A binder for this site on a putative acyltransferase from Planctomycetia faces a mixed chemical problem. The surface combines loops, strands and a helix end, with carboxylates close to hydrophobic side chains. Covering the hydrophobic groups must not leave polar neighbors stripped of water and without partners. All structures and binding outcomes here are computed, not measured.

The target sequence is: MEVTIRKAVAKDAVSIWEIRNASIRAQCAGYYSDKDVAIWTDGVPTERFVQSVVDKWHVAVVARAIVGTGVIDCLTGHIDGVFVSPDLMGHGIGTAMMRHLQEIAARCGLENLSLDSTLNAAAFYRKCGFTGERISQYHSPRGISLACIPMVKRVDSAGYSETH

The starting binder, 81 residues long, is: GVKKFDTSHLSPKNQKRHEILVERFMALNERLGKTEDPVKRKRIKQALANAMASLRRIGASKEALDYLKKEYKKVGGDDNF

Here is the predicted structure of the unmutated complex.
Amino acid sequence: MEVTIRKAVAKDAVSIWEIRNASIRAQCAGYYSDKDVAIWTDGVPTERFVQSVVDKWHVAVVARAIVGTGVIDCLTGHIDGVFVSPDLMGHGIGTAMMRHLQEIAARCGLENLSLDSTLNAAAFYRKCGFTGERISQYHSPRGISLACIPMVKRVDSAGYSETH
Amino acid sequence: GVKKFDTSHLSPKNQKRHEILVERFMALNERLGKTEDPVKRKRIKQALANAMASLRRIGASKEALDYLKKEYKKVGGDDNF
């Protein structure tokens, strides 16, 4: 299976939204209430979401179909998510996306990455080298509160790190 | 434009790093001034603190650090890094 990762463009926004929601519904069920998952996946892509897609999102493509996505803010180093189509889970797409986002962080000159993991995803992020064990709460402006695990990772910038 | 500082006391690599960090700080500071969501504001403030710490670590001048702290306070920043 050949996986290609590229920066997202505006016309990807609907596919990205659908993969995000499908992944959340498939992976977060059983860890969060059905009501919270429904609120979290409600709605349609806004113009603000499309702008975020253009600015910060990347897509994984297999056979011309978008099958995964990831998002990083190059100013803060925060990753808001990595999502893989439920049909293709377990094929290394999430790991490939995470490697790509880490390469972007290094090119942006970031020293640290951060994320707020869902309870179900923490093991995946630990395999990717993130650390964090404390359960916290993310309070959504929509009035839901989601348990999360804040995690961090140091960016490897081997080309710029010198013993001083 | 972004204010330029004398970085001749730094290695060439750290002069480049200094430039990147100042640009990032000023972009983050502008974003902070336009952001109302407390969760997003907290994340931006942490990134500003990280950039300030990196500037100190590479030896940025007191003049540069003081200028950036003043710019932060202009957008309602409430800590001293």

The binder presents two helices, with positions 13 to 31 discussed here belonging to the first and 42 to 57 to the second. Every mutation is in the binder, and the starting design is the initial lead.

The first mutant is Arg24Glu + Arg57Lys. Arg24 rests on target Leu75 and Leu110 and hydrogen-bonds to the backbone of Cys108 and Gly109, while Arg57 pairs with target Glu111. If tested, this mutant should come out far behind the current lead. No reliable pose emerges. A plausible cause is that glutamate cannot donate hydrogen bonds to backbone carbonyls as arginine does.

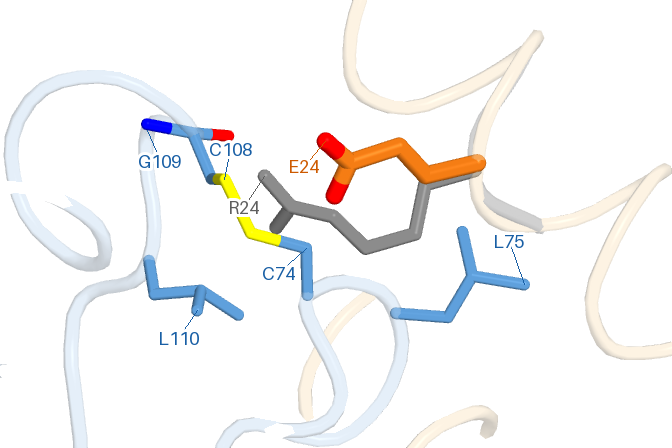
Arg24Glu overlaid on the earlier pose near target Leu75, Cys108 and Gly109, with the old side chain gray, the new one orange and target residues blue. Each close-up shows one of several predicted models, with close polar atoms joined by dashes; the text goes by what most predictions agree on, which may be fewer bonds.

Leu28Tyr + Ala47Gly alters the residues lying against target Leu75 and Thr76, respectively. The prediction flags it as probably much looser than the current lead. Its placement is uncertain. Tyrosine may crowd the loop, and glycine both removes a packing methyl group and tends to destabilize helices.

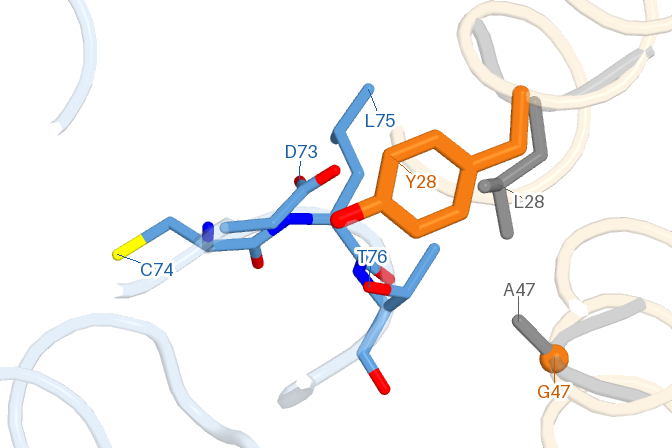
Leu28Tyr + Ala47Gly overlaid on the earlier pose near target Leu75 and Thr76.

In Ile20Val + Arg43His, the original isoleucine grazes target Cys108, while the arginine packs against and hydrogen-bonds to target His78 and forms a salt bridge with Asp116. Modelling places the mutant about level with the current lead, which stays. Val20 brushes Gly109. His43 keeps the His78 contacts and hydrogen-bonds to Asp116, suggesting that a suitable donor can stand in for the salt bridge.

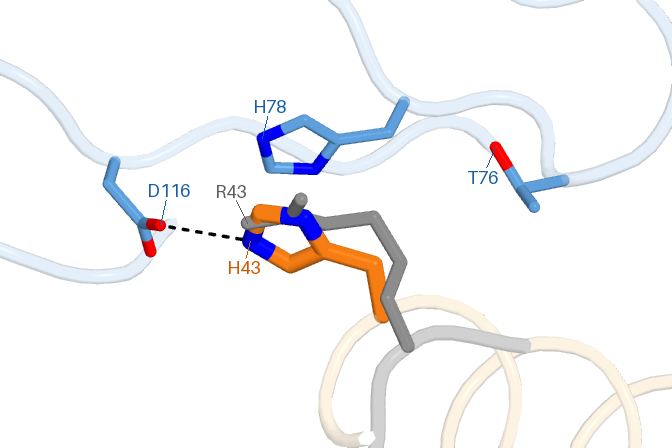
Arg43His beside target Thr76, His78 and Asp116.

Arg31Glu + Arg43Glu reverses two charges. Arg31 lies on target Leu75 and pairs with Asp73, as Arg43 does with Asp116. The mutant's predicted affinity falls sharply. The model finds no convincing pose, plausibly because both salt bridges give way to repulsion between carboxylates.

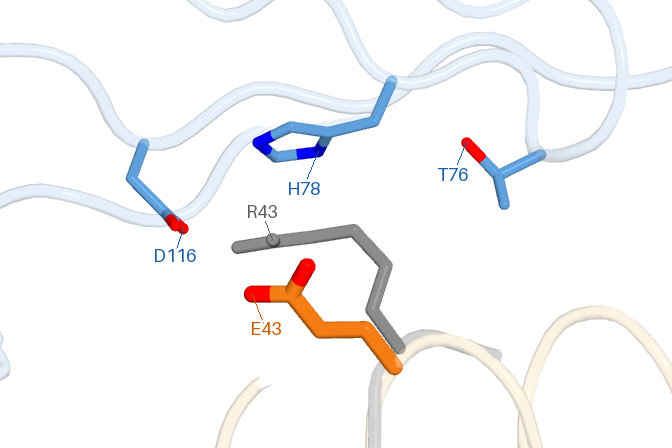
Arg43Glu overlaid on the earlier pose near target His78 and Asp116.

Asn50Phe + Arg57Lys changes an asparagine that scarcely reaches target Asn112 and the arginine paired with Glu111. With these mutations, affinity is expected to increase, and the mutant becomes the current lead. The pose shifts: Phe50 covers target Asn112 and Val152, Arg24 adds backbone bonds to Cys74 and Leu75 while losing its Leu75 packing, and Leu28 reaches Thr76. Lys57 gives up the salt bridge and sits near the like-charged target Arg154, so burial of the ring seems the likelier benefit.

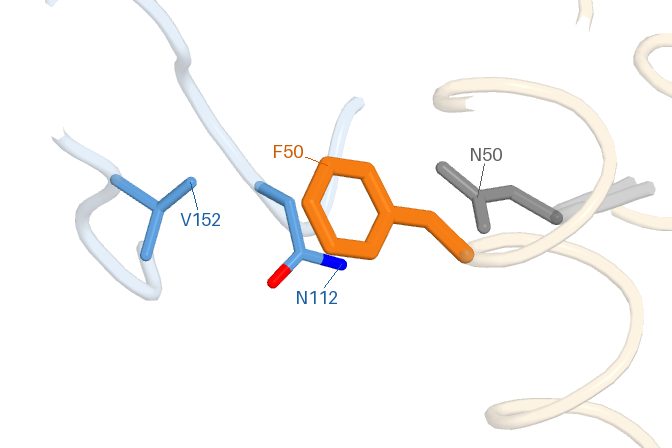
Asn50Phe beside target Asn112 and Val152.

Lys13Glu + Phe50Asn removes that ring and changes a lysine that only skims target Ser161. If tested, it should trail the current lead. Glu13 remains marginal, Asn50 hardly meets Asn112, and the added contacts of Arg24 and Leu28 disappear. This supports a role for Phe50, although the charge reversal could contribute.

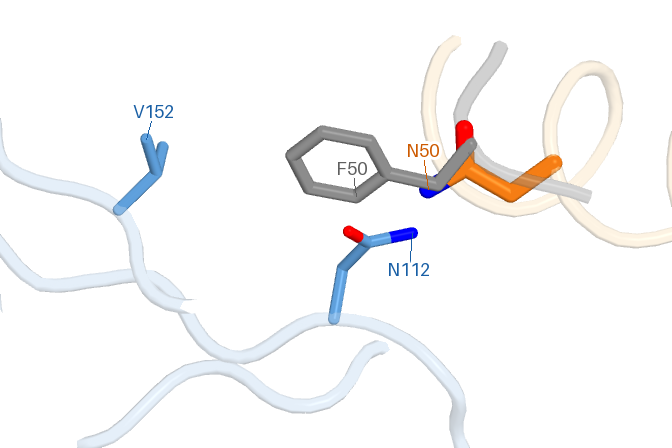
Phe50Asn beside target Asn112 and Val152.

Leu28Tyr + Lys57Tyr replaces the leucine on target Leu75 and Thr76 and the lysine near Arg154. It is flagged as probably far looser than the current lead. No dependable pose results. Both mutants containing Tyr28 fare alike, which points toward crowding there without clearing Tyr57.

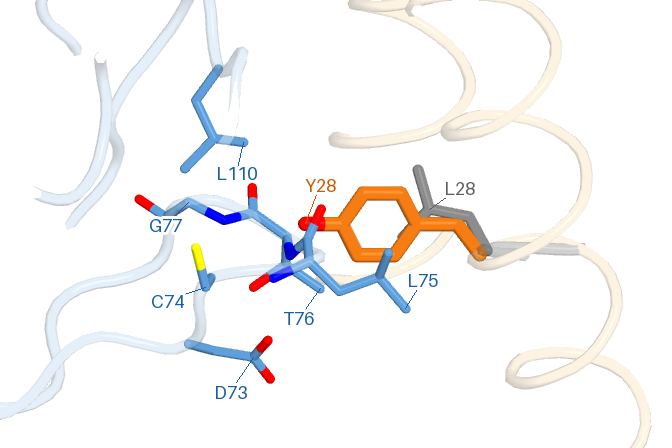
Leu28Tyr overlaid on the earlier pose near target Leu75, Thr76 and Leu110.

Lys42Arg + Ala53Asp involves two residues with no persistent target contact. The calculation places it above the current lead, and both mutations carry forward. Neither new side chain makes a lasting contact either, so the interface offers no explanation.

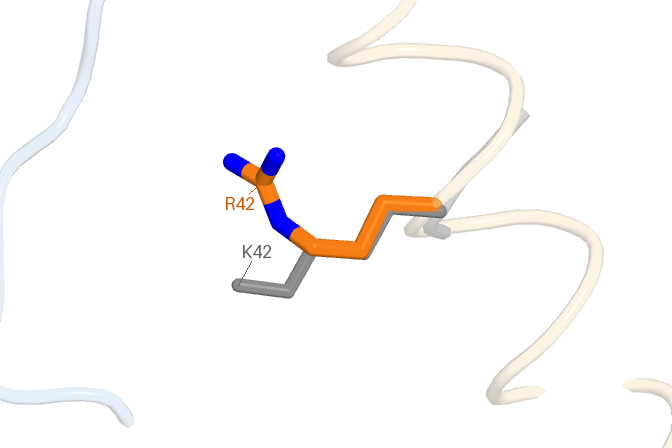
Lys42Arg, with no target residue close enough to draw.

In Leu21Asn + Leu48Gln, the first leucine grazes target Glu111 and the second has no regular partner. Predicted affinity rises, making this the current lead. Asn21 hydrogen-bonds to Glu111, while Gln48 remains out of contact. Binder Ile20 now packs against target Gly109, and Arg24 recovers its Leu75 packing and Gly109 bond. An amide probably suits the neighboring carboxylate better than a hydrocarbon does, though the two mutations are not separated.

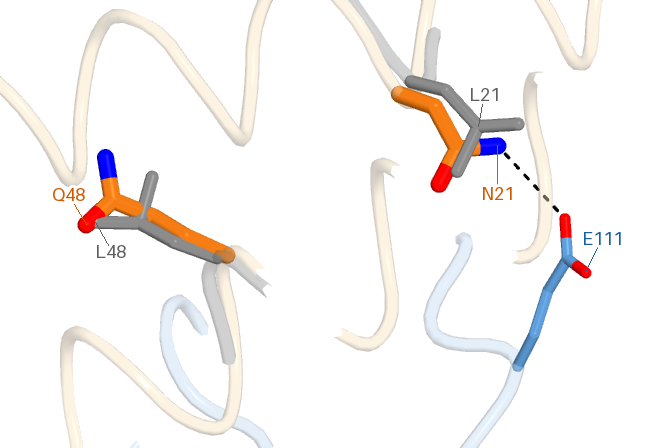
Leu21Asn + Leu48Gln, shown with target Glu111.

Next is Arg24Met + Leu28Glu. Arg24 now bonds to the backbone of target Cys74, Leu75, Cys108 and Gly109, and Leu28 covers Leu75 and Thr76. With this pair, affinity will probably drop steeply. The binder cannot be placed with confidence. Methionine has no side-chain donor, and glutamate would press a charge against a hydrophobic patch; either could be responsible.

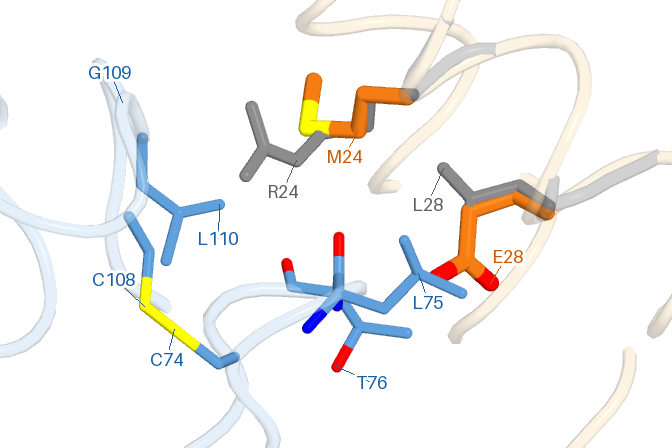
Arg24Met + Leu28Glu overlaid on the earlier pose near target Leu75, Thr76 and Cys108.

Arg24Gln + Leu28Met changes the same backbone-binding arginine and loop-covering leucine. If tested, it should fall behind the current lead. Gln24 keeps only the bond to target Cys108, and Met28 touches Leu75 but not Thr76. These side chains preserve some of the original chemistry, perhaps enough to hold a pose, but glutamine appears unable to span both target segments.

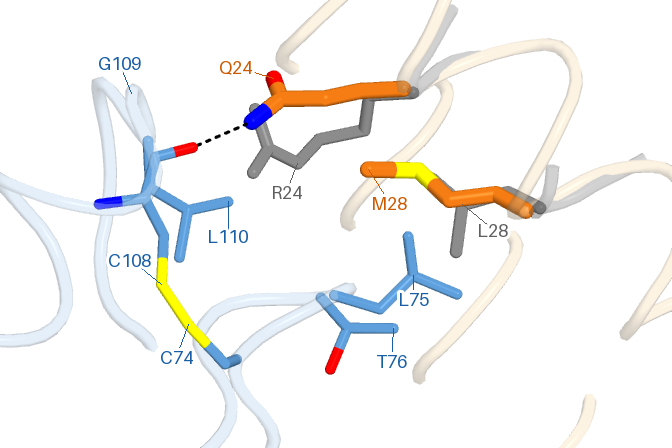
Arg24Gln + Leu28Met beside target Leu75, Thr76 and Cys108.

Arg24Tyr + Arg43Tyr replaces the backbone-binding arginine and the one now engaging target His78, Asp80 and Asp116. Modelling flags it as probably much weaker than the current lead. The pose is unresolved. A rigid, neutral phenol seems a poor substitute for a flexible cation with several donors, at one position or both.

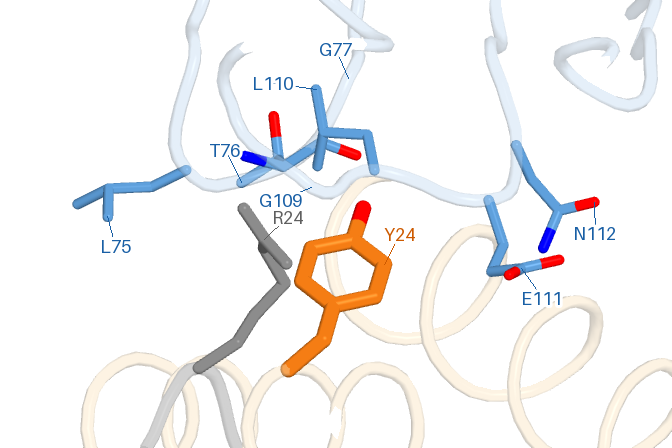
Arg24Tyr near target Leu75, Gly109 and Leu110.

Arg24Lys + Arg31Glu changes the backbone-binding arginine along with the partner of target Asp73. The prediction puts it far below the current lead. Lys24 bonds only to target Cys74 and Cys108. Glu31 still lies on Leu75 but has no salt bridge, and binder Ala27 loses its Leu75 contact. Lysine's charge does not reproduce arginine's network here, and repulsion from Asp73 may add to the cost.

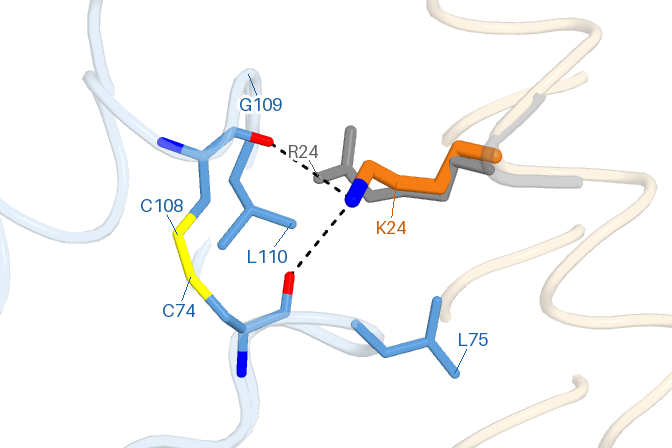
Arg24Lys beside target Cys74, Leu75 and Cys108.

Ala27Met + Phe50Trp enlarges residues resting on target Leu75 and Asn112, respectively. Computed affinity is roughly maintained, and the current lead is kept. Met27 stays on Leu75 and Trp50 extends over target Asn112, Ser114 and Val152, but Arg24 loses its Leu75 packing. Both positions evidently have room, and the gains and losses may cancel.

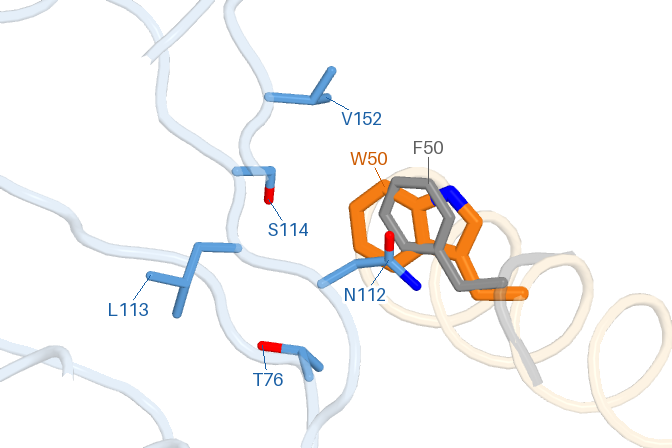
Phe50Trp beside target Asn112, Ser114 and Val152.

Arg43Gln + Ala47Leu alters the arginine at target His78, Asp80 and Asp116 and the alanine against Thr76. With this change, affinity is expected to decrease greatly. No credible pose is found. Lost charge alone is a doubtful explanation, since the largely neutral His43 is tolerated in an earlier design. Glutamine may fit His78 less well, or leucine may be too large at 47.

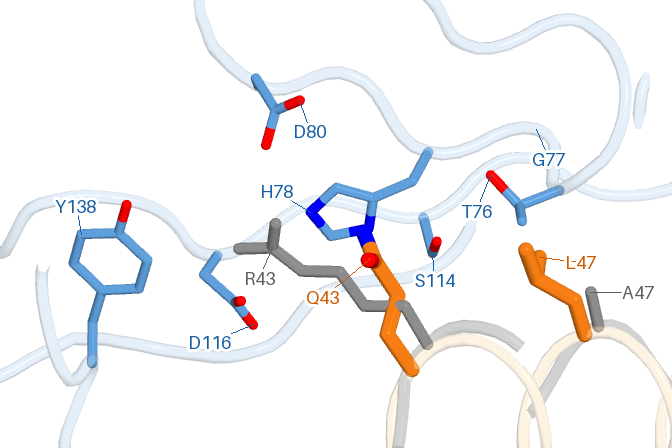
Arg43Gln + Ala47Leu overlaid on the earlier pose near target Thr76, His78 and Asp116.

In Arg17Lys + Leu28Phe, the original arginine pairs with target Glu111 and the leucine covers Leu75 and Thr76. If tested, the mutant should finish well behind the current lead, by a wide margin. Its position on the target is uncertain. Lysine retains the charge, so suspicion falls on another aromatic ring at 28, although the shorter reach of Lys17 could also matter.

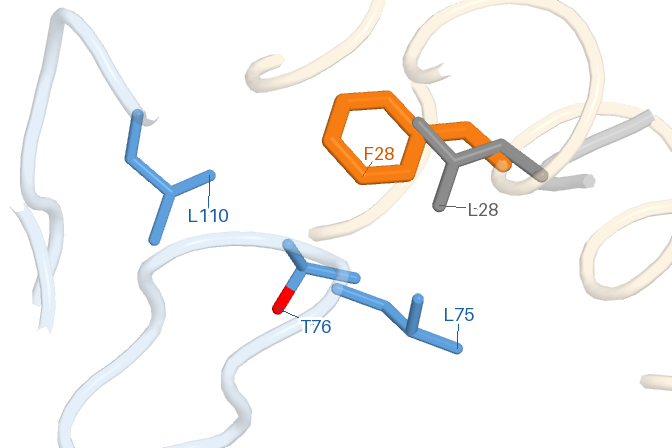
Leu28Phe near target Leu75, Thr76 and Leu110.

Asn21Arg + Ala27Phe replaces the hydrogen-bond partner of target Glu111 and the alanine on Leu75. It is flagged as probably far looser than the current lead. Arg21 forms a salt bridge with Glu111 and Phe27 packs against Leu75, yet Ile20 leaves target Gly109 and Arg24 loses its bonds to Cys74 and Leu75. The added bulk may displace the first helix, costing more than the new contacts return.

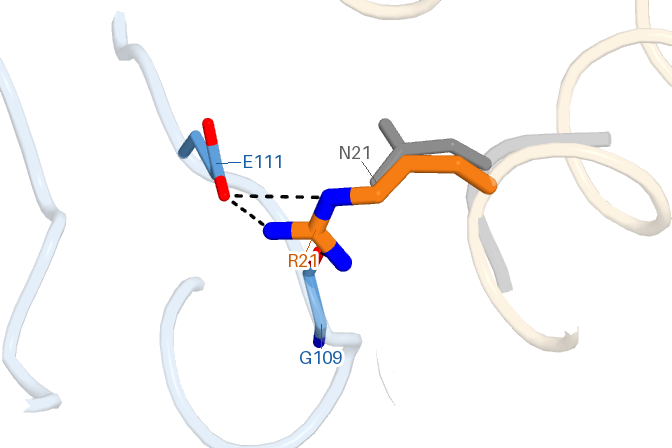
Asn21Arg beside target Gly109 and Glu111.

The best design overall therefore carries Leu21Asn + Lys42Arg + Leu48Gln + Asn50Phe + Ala53Asp + Arg57Lys. It is predicted to bind far better than the starting design, with a confidently modelled interface.

Its sequence is: GVKKFDTSHLSPKNQKRHEINVERFMALNERLGKTEDPVKRRRIKQAQAFAMDSLRKIGASKEALDYLKKEYKKVGGDDNF

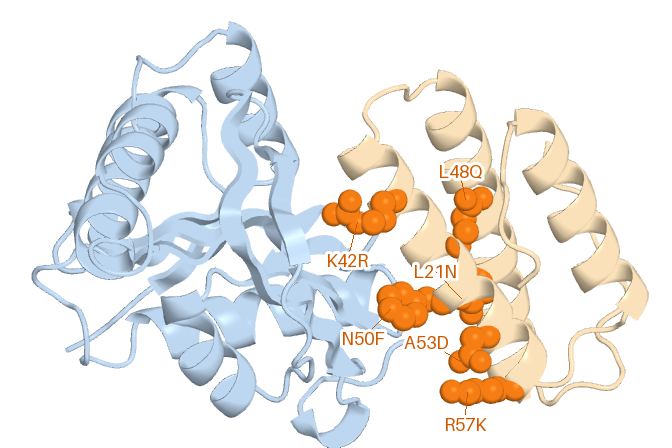
The final complex, with the target pale blue, the binder pale orange and side chains that differ from the start as orange spheres.

Although paired mutations leave individual credit uncertain, the predictions favor a clear arrangement. On the binder's first helix, Arg24 links the backbone of the target's Cys74–Leu75 and Cys108–Gly109 segments, and every mutant replacing it fares worse. Target Leu75 is covered by Leu28, Ala27 (methionine is tolerated) and the stem of Arg31, whose charge meets Asp73. Target Glu111 takes donors from binder Arg17, Asn21 and Ser54.

On the second helix, the predictions favor arginine, or possibly histidine, at 43 facing target His78 and Asp116, alanine at 47 against Thr76, and an aromatic ring at 50 over Asn112. They disfavor acids at 24, 28, 31 and 43, aromatic rings at 28, and added bulk at 21 and 27 together, where new contacts come at the expense of Arg24's backbone bonds.